Student: The target is allophycocyanin subunit beta-18 from Bangiophyceae.

Target sequence: MQLQDSIVNIISTYDNAGKYLDSNAITNIKKYFDTADTRLGIVKIINANSSLIIQQASSQLFERNPELIRPSGNAYTTRRYAACLRDIDYYLRYASYSIVANDTSVLSSRVLAGLKDTYNSLGVPLASIVTLLELLKELIKEKTKNINDAHKYIDEPFLYMMKILCENDV

Starting minibinder sequence: SDDEEFMRRLDAVFDAMMDYVNSLPDDVSAAAGLVVLEDEDAQAYFLLRIKDGDDERLVIFWYEDGEVRRVTIPLNDN

Folding the sequences together gives this model.
């Protein structure tokens, strides 16, 4: 059932002995990929459209929250704008990895904790993070509307990111 | 940091897998997985199950020795 427990052994067996996997190992590998074709289909669309999604999400975020662009006298910098776009790319990659793994908690300690610390130190408003994640989720759903049952695989990682990134720390 | 380097390696492996997937003919189907081993040296493996007619195979991608590695393992029942 759990490919995690055997992946290194599979690689070692194939590389070192030149052996093919036995029938039971093949059966277990095939079971691991249940629903994985739907999930990869979603990830292919995210990957192919990532620049467009970033452009659309950032444009809509700033349209809804014009105070983020800090204004007249033009206080925001090219550096902070680029950091925003990089962070959107991070959200898309995290969602993609979670969808591929079918596990919303994958990488949470390595990715989401670091982002949360960075946002706290920069004073990024929580409402802006929630708005952005909702925009990304809806944009991905629109682009995947022809994939049956895609919405459930898309909702879970974005809801999880909102939970972790916006969670109140004391 | 260790987490920043792990994420760079993971990103590189994912990008290599997606390049592979995007190069597949339209009549070849694929399904993907991700396995992360959380031992002392965390390691990520992206996996593809490929079906091309009667041919079925597992492709595994991981980072090792400064580069993305790949192995292809037949899954045909015979």

All structures and binding effects here are model predictions, so experiments might show something different.

What does Phe14→Met do to the starting binder, our first reference?

Tutor: It is expected to hurt badly. Phe14, on the binder's helix, rests against the target's Val43, Ser96 and Tyr97. Methionine keeps the last two but loses Val43, suggesting that a flexible chain fills this space less well than a broad ring.

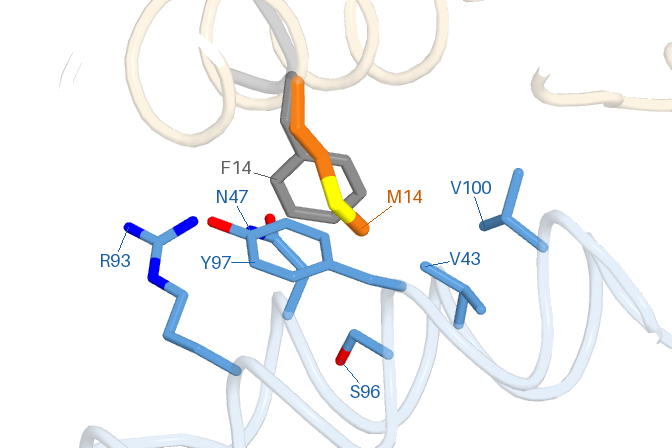
Phe14→Met near target Val43, Ser96 and Tyr97, with the old side chain gray, the new one orange and target residues blue. These views use one predicted model apiece and draw its polar contacts as dashes; the description keeps to bonds found in a majority of the models.

Student: What about Leu37→Val, on the first strand?

Tutor: The modelled interface is about as good as before. Leucine only grazes the target's Gln4, Ile7 and Val8. Valine settles against Val8, and binder Val36 gains a backbone hydrogen bond to target Gln4, but with no clear benefit, leucine stays.

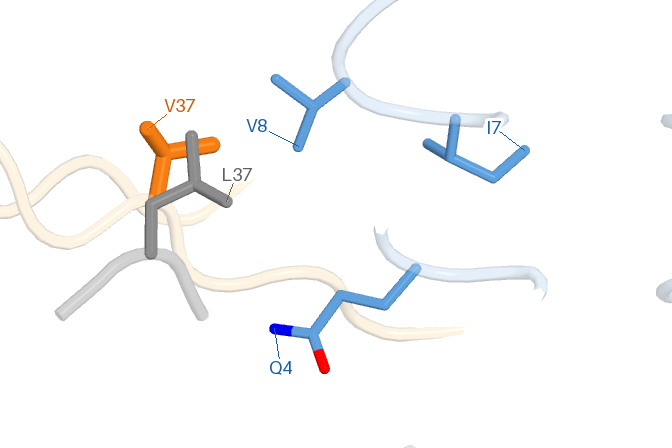
Leu37→Val beside target Gln4, Ile7 and Val8.

Student: And Val71→Leu, on the fourth strand?

Tutor: It is level with the reference by the score and is not kept. Leucine retains target Tyr14 and also reaches Ile11, while elsewhere binder Asn22 loses its hydrogen bond to target Asn47.

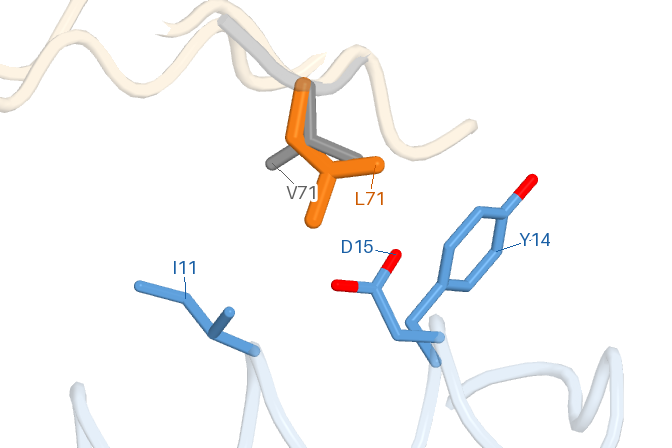
Val71→Leu with target Ile11, Tyr14 and Asp15.

Student: How does Phe6→Trp/Leu47→Ile fare?

Tutor: This variant is expected to be a weaker binder. On the helix, tryptophan stays against target Arg110 but trades Leu107 for Val111, and binder Glu38 loses its salt bridge to Arg110. On the second strand, isoleucine meets target Ile7 and Phe33 as leucine does. The larger ring may disturb its neighbours, but either substitution could be responsible.

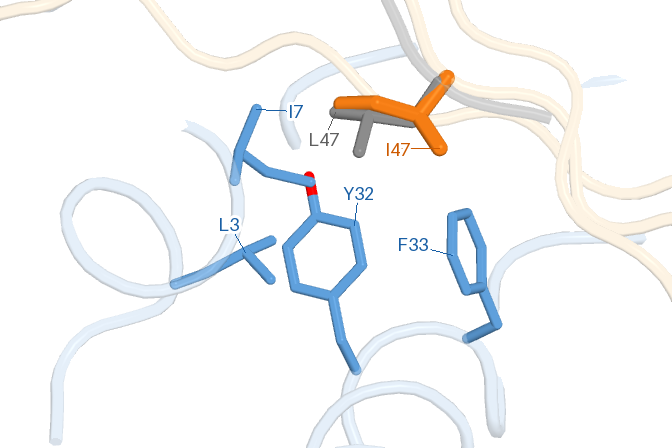
Leu47→Ile among target Leu3, Ile7, Tyr32 and Phe33.

Student: What happens with Glu38→Trp, in a loop?

Tutor: It is expected to make little difference, so glutamate stays. The salt bridge to target Arg110 gives way to a hydrogen bond with the target's Val106 backbone and contact with Leu107. Some contacts elsewhere disappear, and the gains and losses may roughly cancel.

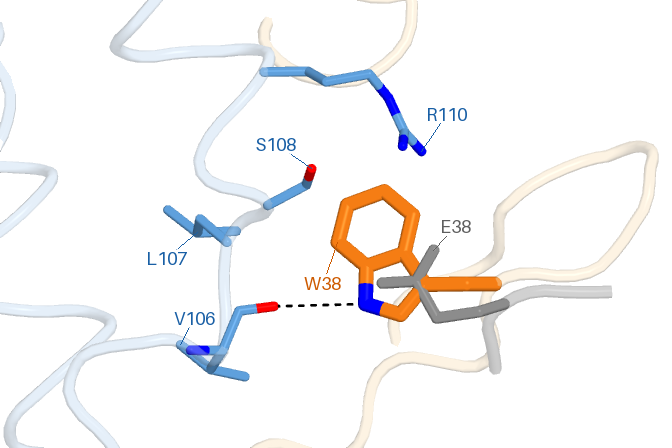
Glu38→Trp near target Val106, Leu107 and Arg110.

Student: And Phe6→Tyr/Leu10→Asn, both on the helix?

Tutor: The modelled interface deteriorates. Tyrosine preserves the ring's contacts with target Leu107 and Arg110, but asparagine hardly reaches target Tyr97 and Leu107, which Leu10 covers. A polar amide probably suits that hydrophobic patch poorly, though no variant tests it alone.

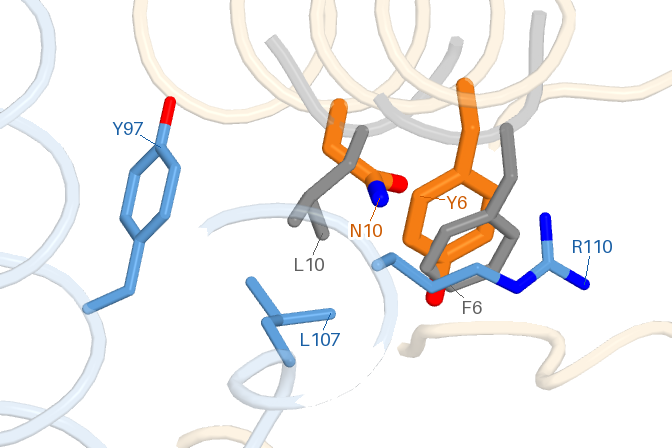
Phe6→Tyr/Leu10→Asn facing target Tyr97, Leu107 and Arg110.

Student: What does Leu34→Ala do on the first strand?

Tutor: It is inferior by the score. The backbone hydrogen bond to target Tyr32 and the contact with Ala101 survive, but alanine falls short of target Tyr97. The length of leucine's nonpolar side chain seems to matter.

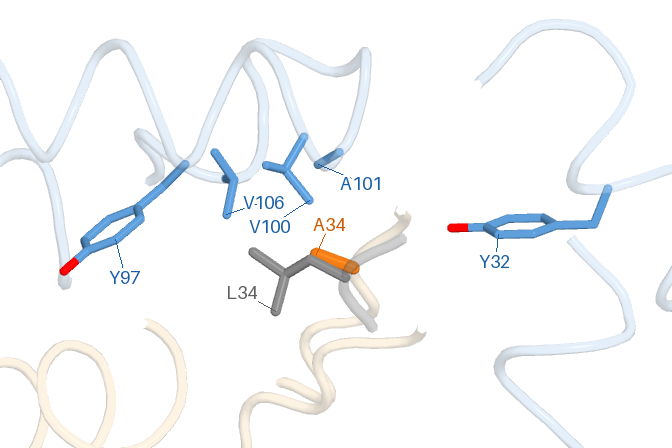
Leu34→Ala with target Tyr32, Tyr97 and Ala101.

Student: How about Val21→Glu/Glu56→Lys?

Tutor: Together they are expected to hurt. On the helix, Glu21 forms a salt bridge with target Lys44 but gives up valine's contact with Leu40. On the third strand, Lys56 loses glutamate's salt bridge to target Lys30 and finds no steady partner, plausibly because like charges repel. Their separate costs are unknown.

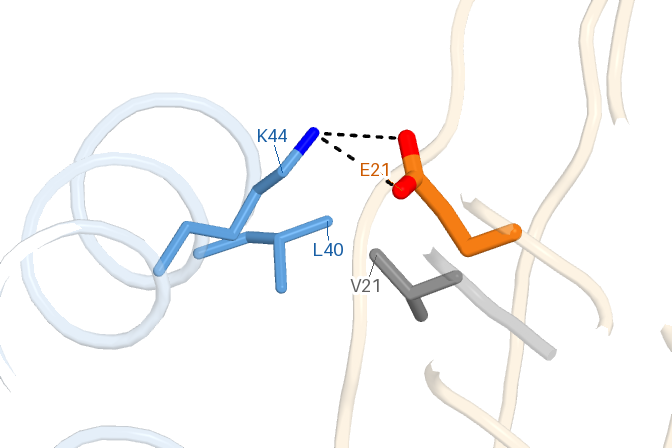
Val21→Glu beside target Leu40 and Lys44.

Student: What comes of Trp62→Arg, on the third strand?

Tutor: This variant is expected to be a stronger binder and becomes the reference. Tryptophan leans on target Ile11, whereas arginine forms a salt bridge with the target's Asp15. Pairing with that acid appears to be worth more than the hydrophobic contact it replaces.

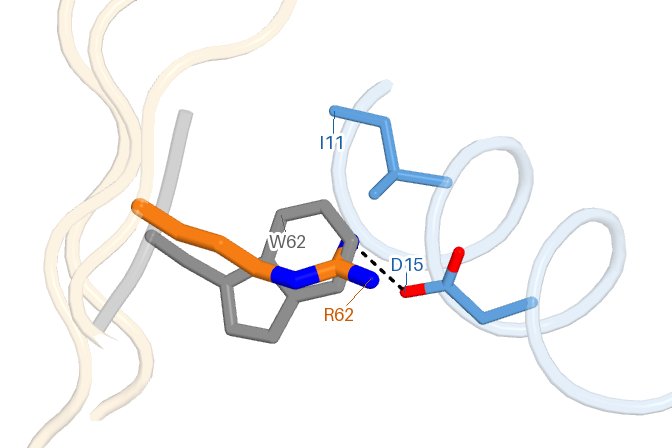
Trp62→Arg with target Ile11 and Asp15.

Student: With Arg62 in place, what does Val35→Asn/Glu56→Ser do?

Tutor: The modelled interface deteriorates. Val35, on the first strand, touches target Ile7 and Val8, while asparagine keeps only Ile7. Serine loses the salt bridge to target Lys30. Both variants that remove Glu56 fall behind, hinting that the bridge matters, but each carries another substitution.

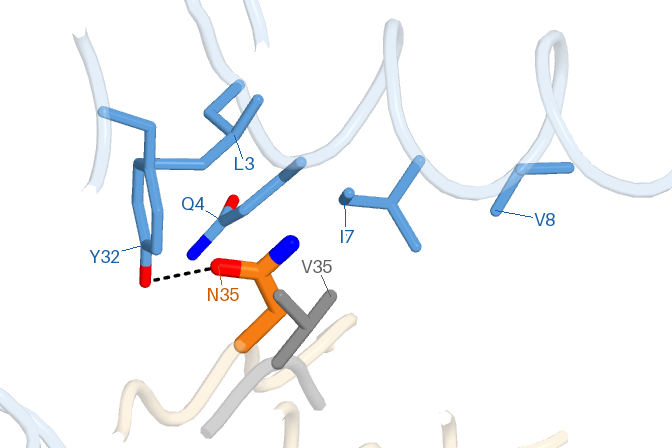
Val35→Asn near target Gln4, Ile7 and Val8.

Student: And Phe6→Gln/Asn22→Ser, on the helix?

Tutor: By the score, the pair is inferior. Glutamine stays against target Arg110 and adds a hydrogen bond, but binder Asp3 loses its salt bridge to that arginine. Asn22 only brushes target Lys44 and Asn47 in this reference, and serine makes no steady contact. The rearrangement around Arg110 is a possible cause.

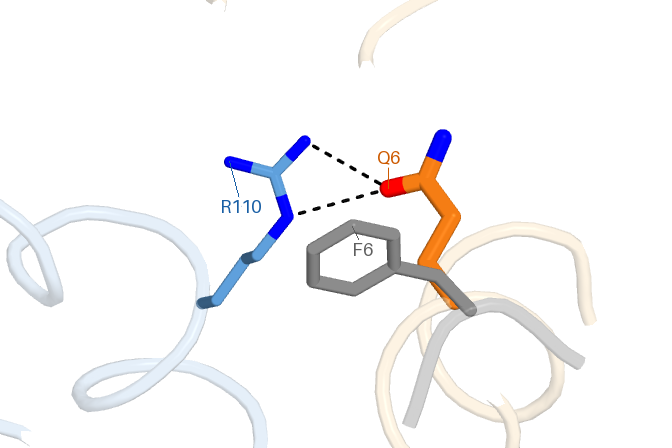
Phe6→Gln beside target Arg110.

Student: What about Ala32→Val, on the first strand?

Tutor: A much weaker binder is expected. Valine still touches target Leu40, but the binder shifts on the target, rearranging its helix's contacts with target Arg93, Arg110 and Val111. There is probably too little room here for a branched side chain.

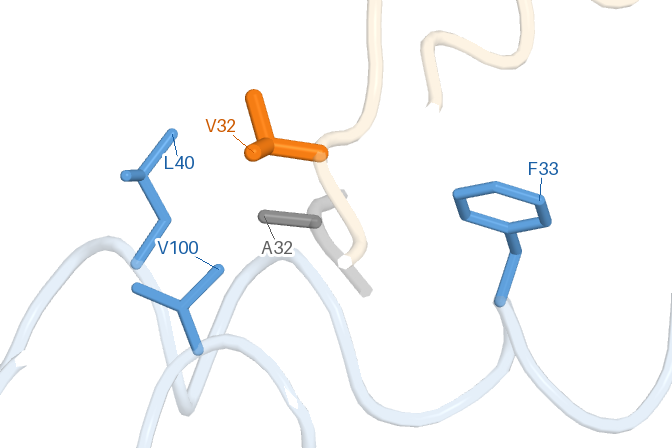
Ala32→Val among target Phe33, Leu40 and Val100.

Student: How does Ile73→Thr compare, on the fourth strand?

Tutor: It is expected neither to help nor to hurt, and isoleucine stays. Isoleucine lies against target Tyr14 and Leu21, while threonine only skims Leu21. Those contacts may contribute little, or a new one between binder Tyr45 and target Asp15 may compensate.

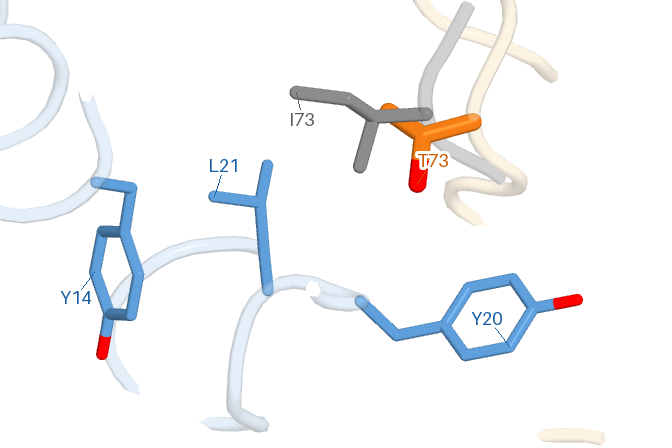
Ile73→Thr near target Tyr14, Tyr20 and Leu21.

Student: And Phe46→Tyr, on the second strand?

Tutor: The modelled interface deteriorates sharply. Both rings meet target Tyr97 and Val100, and only the contact between binder Val35 and target Val8 is lost, so the contacts do not explain so large a drop. Perhaps the added hydroxyl is buried without a partner.

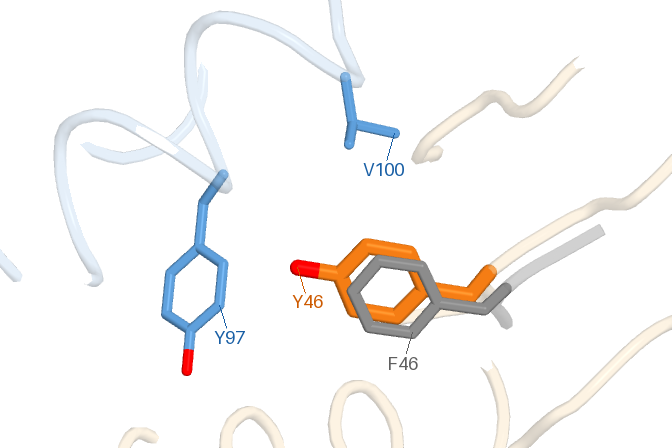
Phe46→Tyr against target Tyr97 and Val100.

Student: What does Gly33→Ile/Ala42→Pro do?

Tutor: The pair is expected to help, and both join Arg62 in the reference. Gly33, on the first strand, scarcely meets the target, whereas isoleucine nestles against its Leu3 and Phe33. Binder Ala32 and Leu34 gain backbone-to-backbone hydrogen bonds with target Ala36 and Val100 respectively, though Leu34 loses its bond to Tyr32. Loop position 42 only grazes target Arg110 either way. Filling space at 33 is a plausible reason, but proline could also contribute by stiffening the loop.

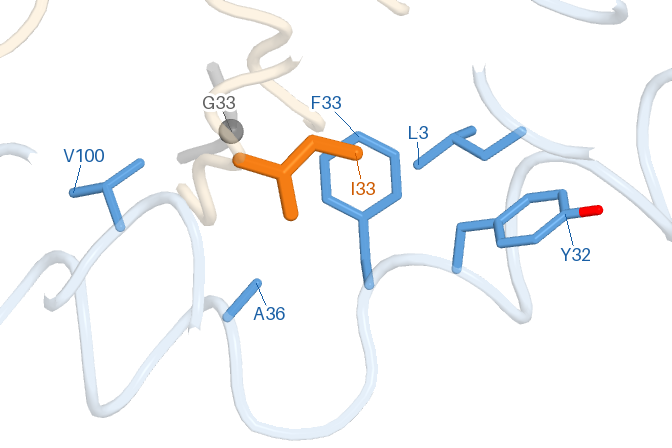
Gly33→Ile among target Leu3, Tyr32, Phe33, Ala36 and Val100.

Student: From there, what about Phe6→Glu/Asp15→Asn on the binder's helix?

Tutor: That variant is far inferior by the score. Glu6 adds a salt bridge to target Arg110, but binder Asp3 loses its own. Binder position 15 trades a salt bridge with target Arg93 for a hydrogen bond. Losing the ring, losing the charge at 15, or both could explain it.

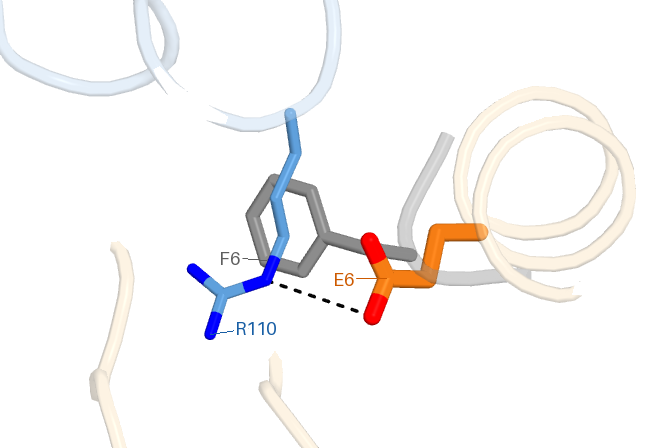
Phe6→Glu beside target Arg110.

Student: And Ala32→Leu/Ile33→Trp?

Tutor: It is expected to be a weaker binder. Leucine keeps target Leu40 and adds Val100. Tryptophan gives up target Leu3 but spreads across Tyr32, Phe33, Ala36, Arg39 and Val100 through Asn102, hydrogen bonding to the Tyr32 backbone. Meanwhile, binder Met7 and Leu10 both lose target Leu107. Extra bulk on the strand may keep the helix from seating well.

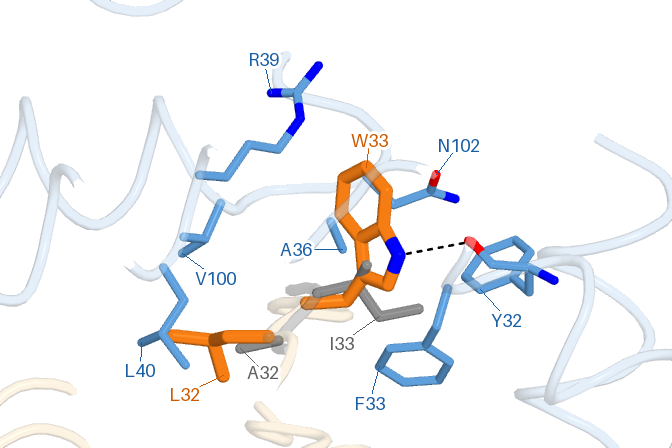
Ala32→Leu/Ile33→Trp near target Tyr32, Phe33, Leu40 and Val100.

Student: Which design is best overall?

Tutor: The one carrying Gly33→Ile/Ala42→Pro/Trp62→Arg. It is expected to be a stronger binder than the starting design, and its interface is predicted with confidence.

Final sequence: SDDEEFMRRLDAVFDAMMDYVNSLPDDVSAAAILVVLEDEDPQAYFLLRIKDGDDERLVIFRYEDGEVRRVTIPLNDN

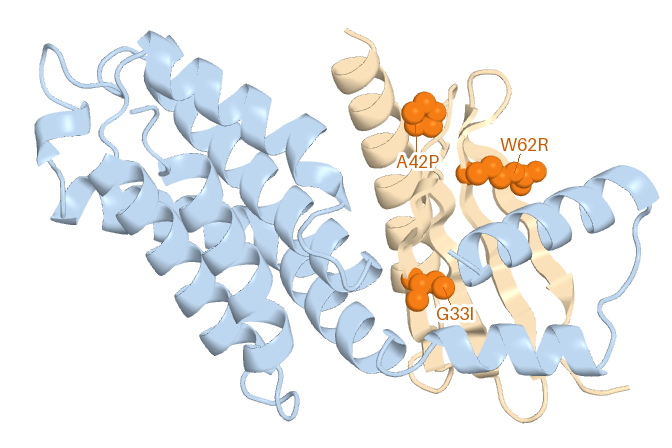
The whole final complex, with the target pale blue, the binder pale orange and the side chains that differ from the start as orange spheres.

Student: So what does this target want from a binder?

Tutor: The predictions favor a closely fitted hydrophobic core around target Leu40, Val43, Tyr97 and Val100. Single substitutions give the clearest evidence: the binder does better with phenylalanine than methionine at 14, phenylalanine than tyrosine at 46, leucine than alanine at 34, and alanine than valine at 32. Paired substitutions suggest, less firmly, keeping the binder's Phe6 and Leu10 nonpolar and placing isoleucine at 33 along with proline at 42.

Around that core, they favor complementary charges. Binder Arg62 pairs with target Asp15, while on the binder's helix Asp3 faces target Arg110, and Asp11 and Asp15 face target Arg93. Binder Glu56 meets target Lys30. Of these, only Arg62 is tested alone. Binder positions 37, 38, 71 and 73 tolerate the substitutions tried.

The predictions argue against extra bulk at binder position 32, smaller or more polar side chains in the core, and new contacts that come at the expense of those the helix already makes.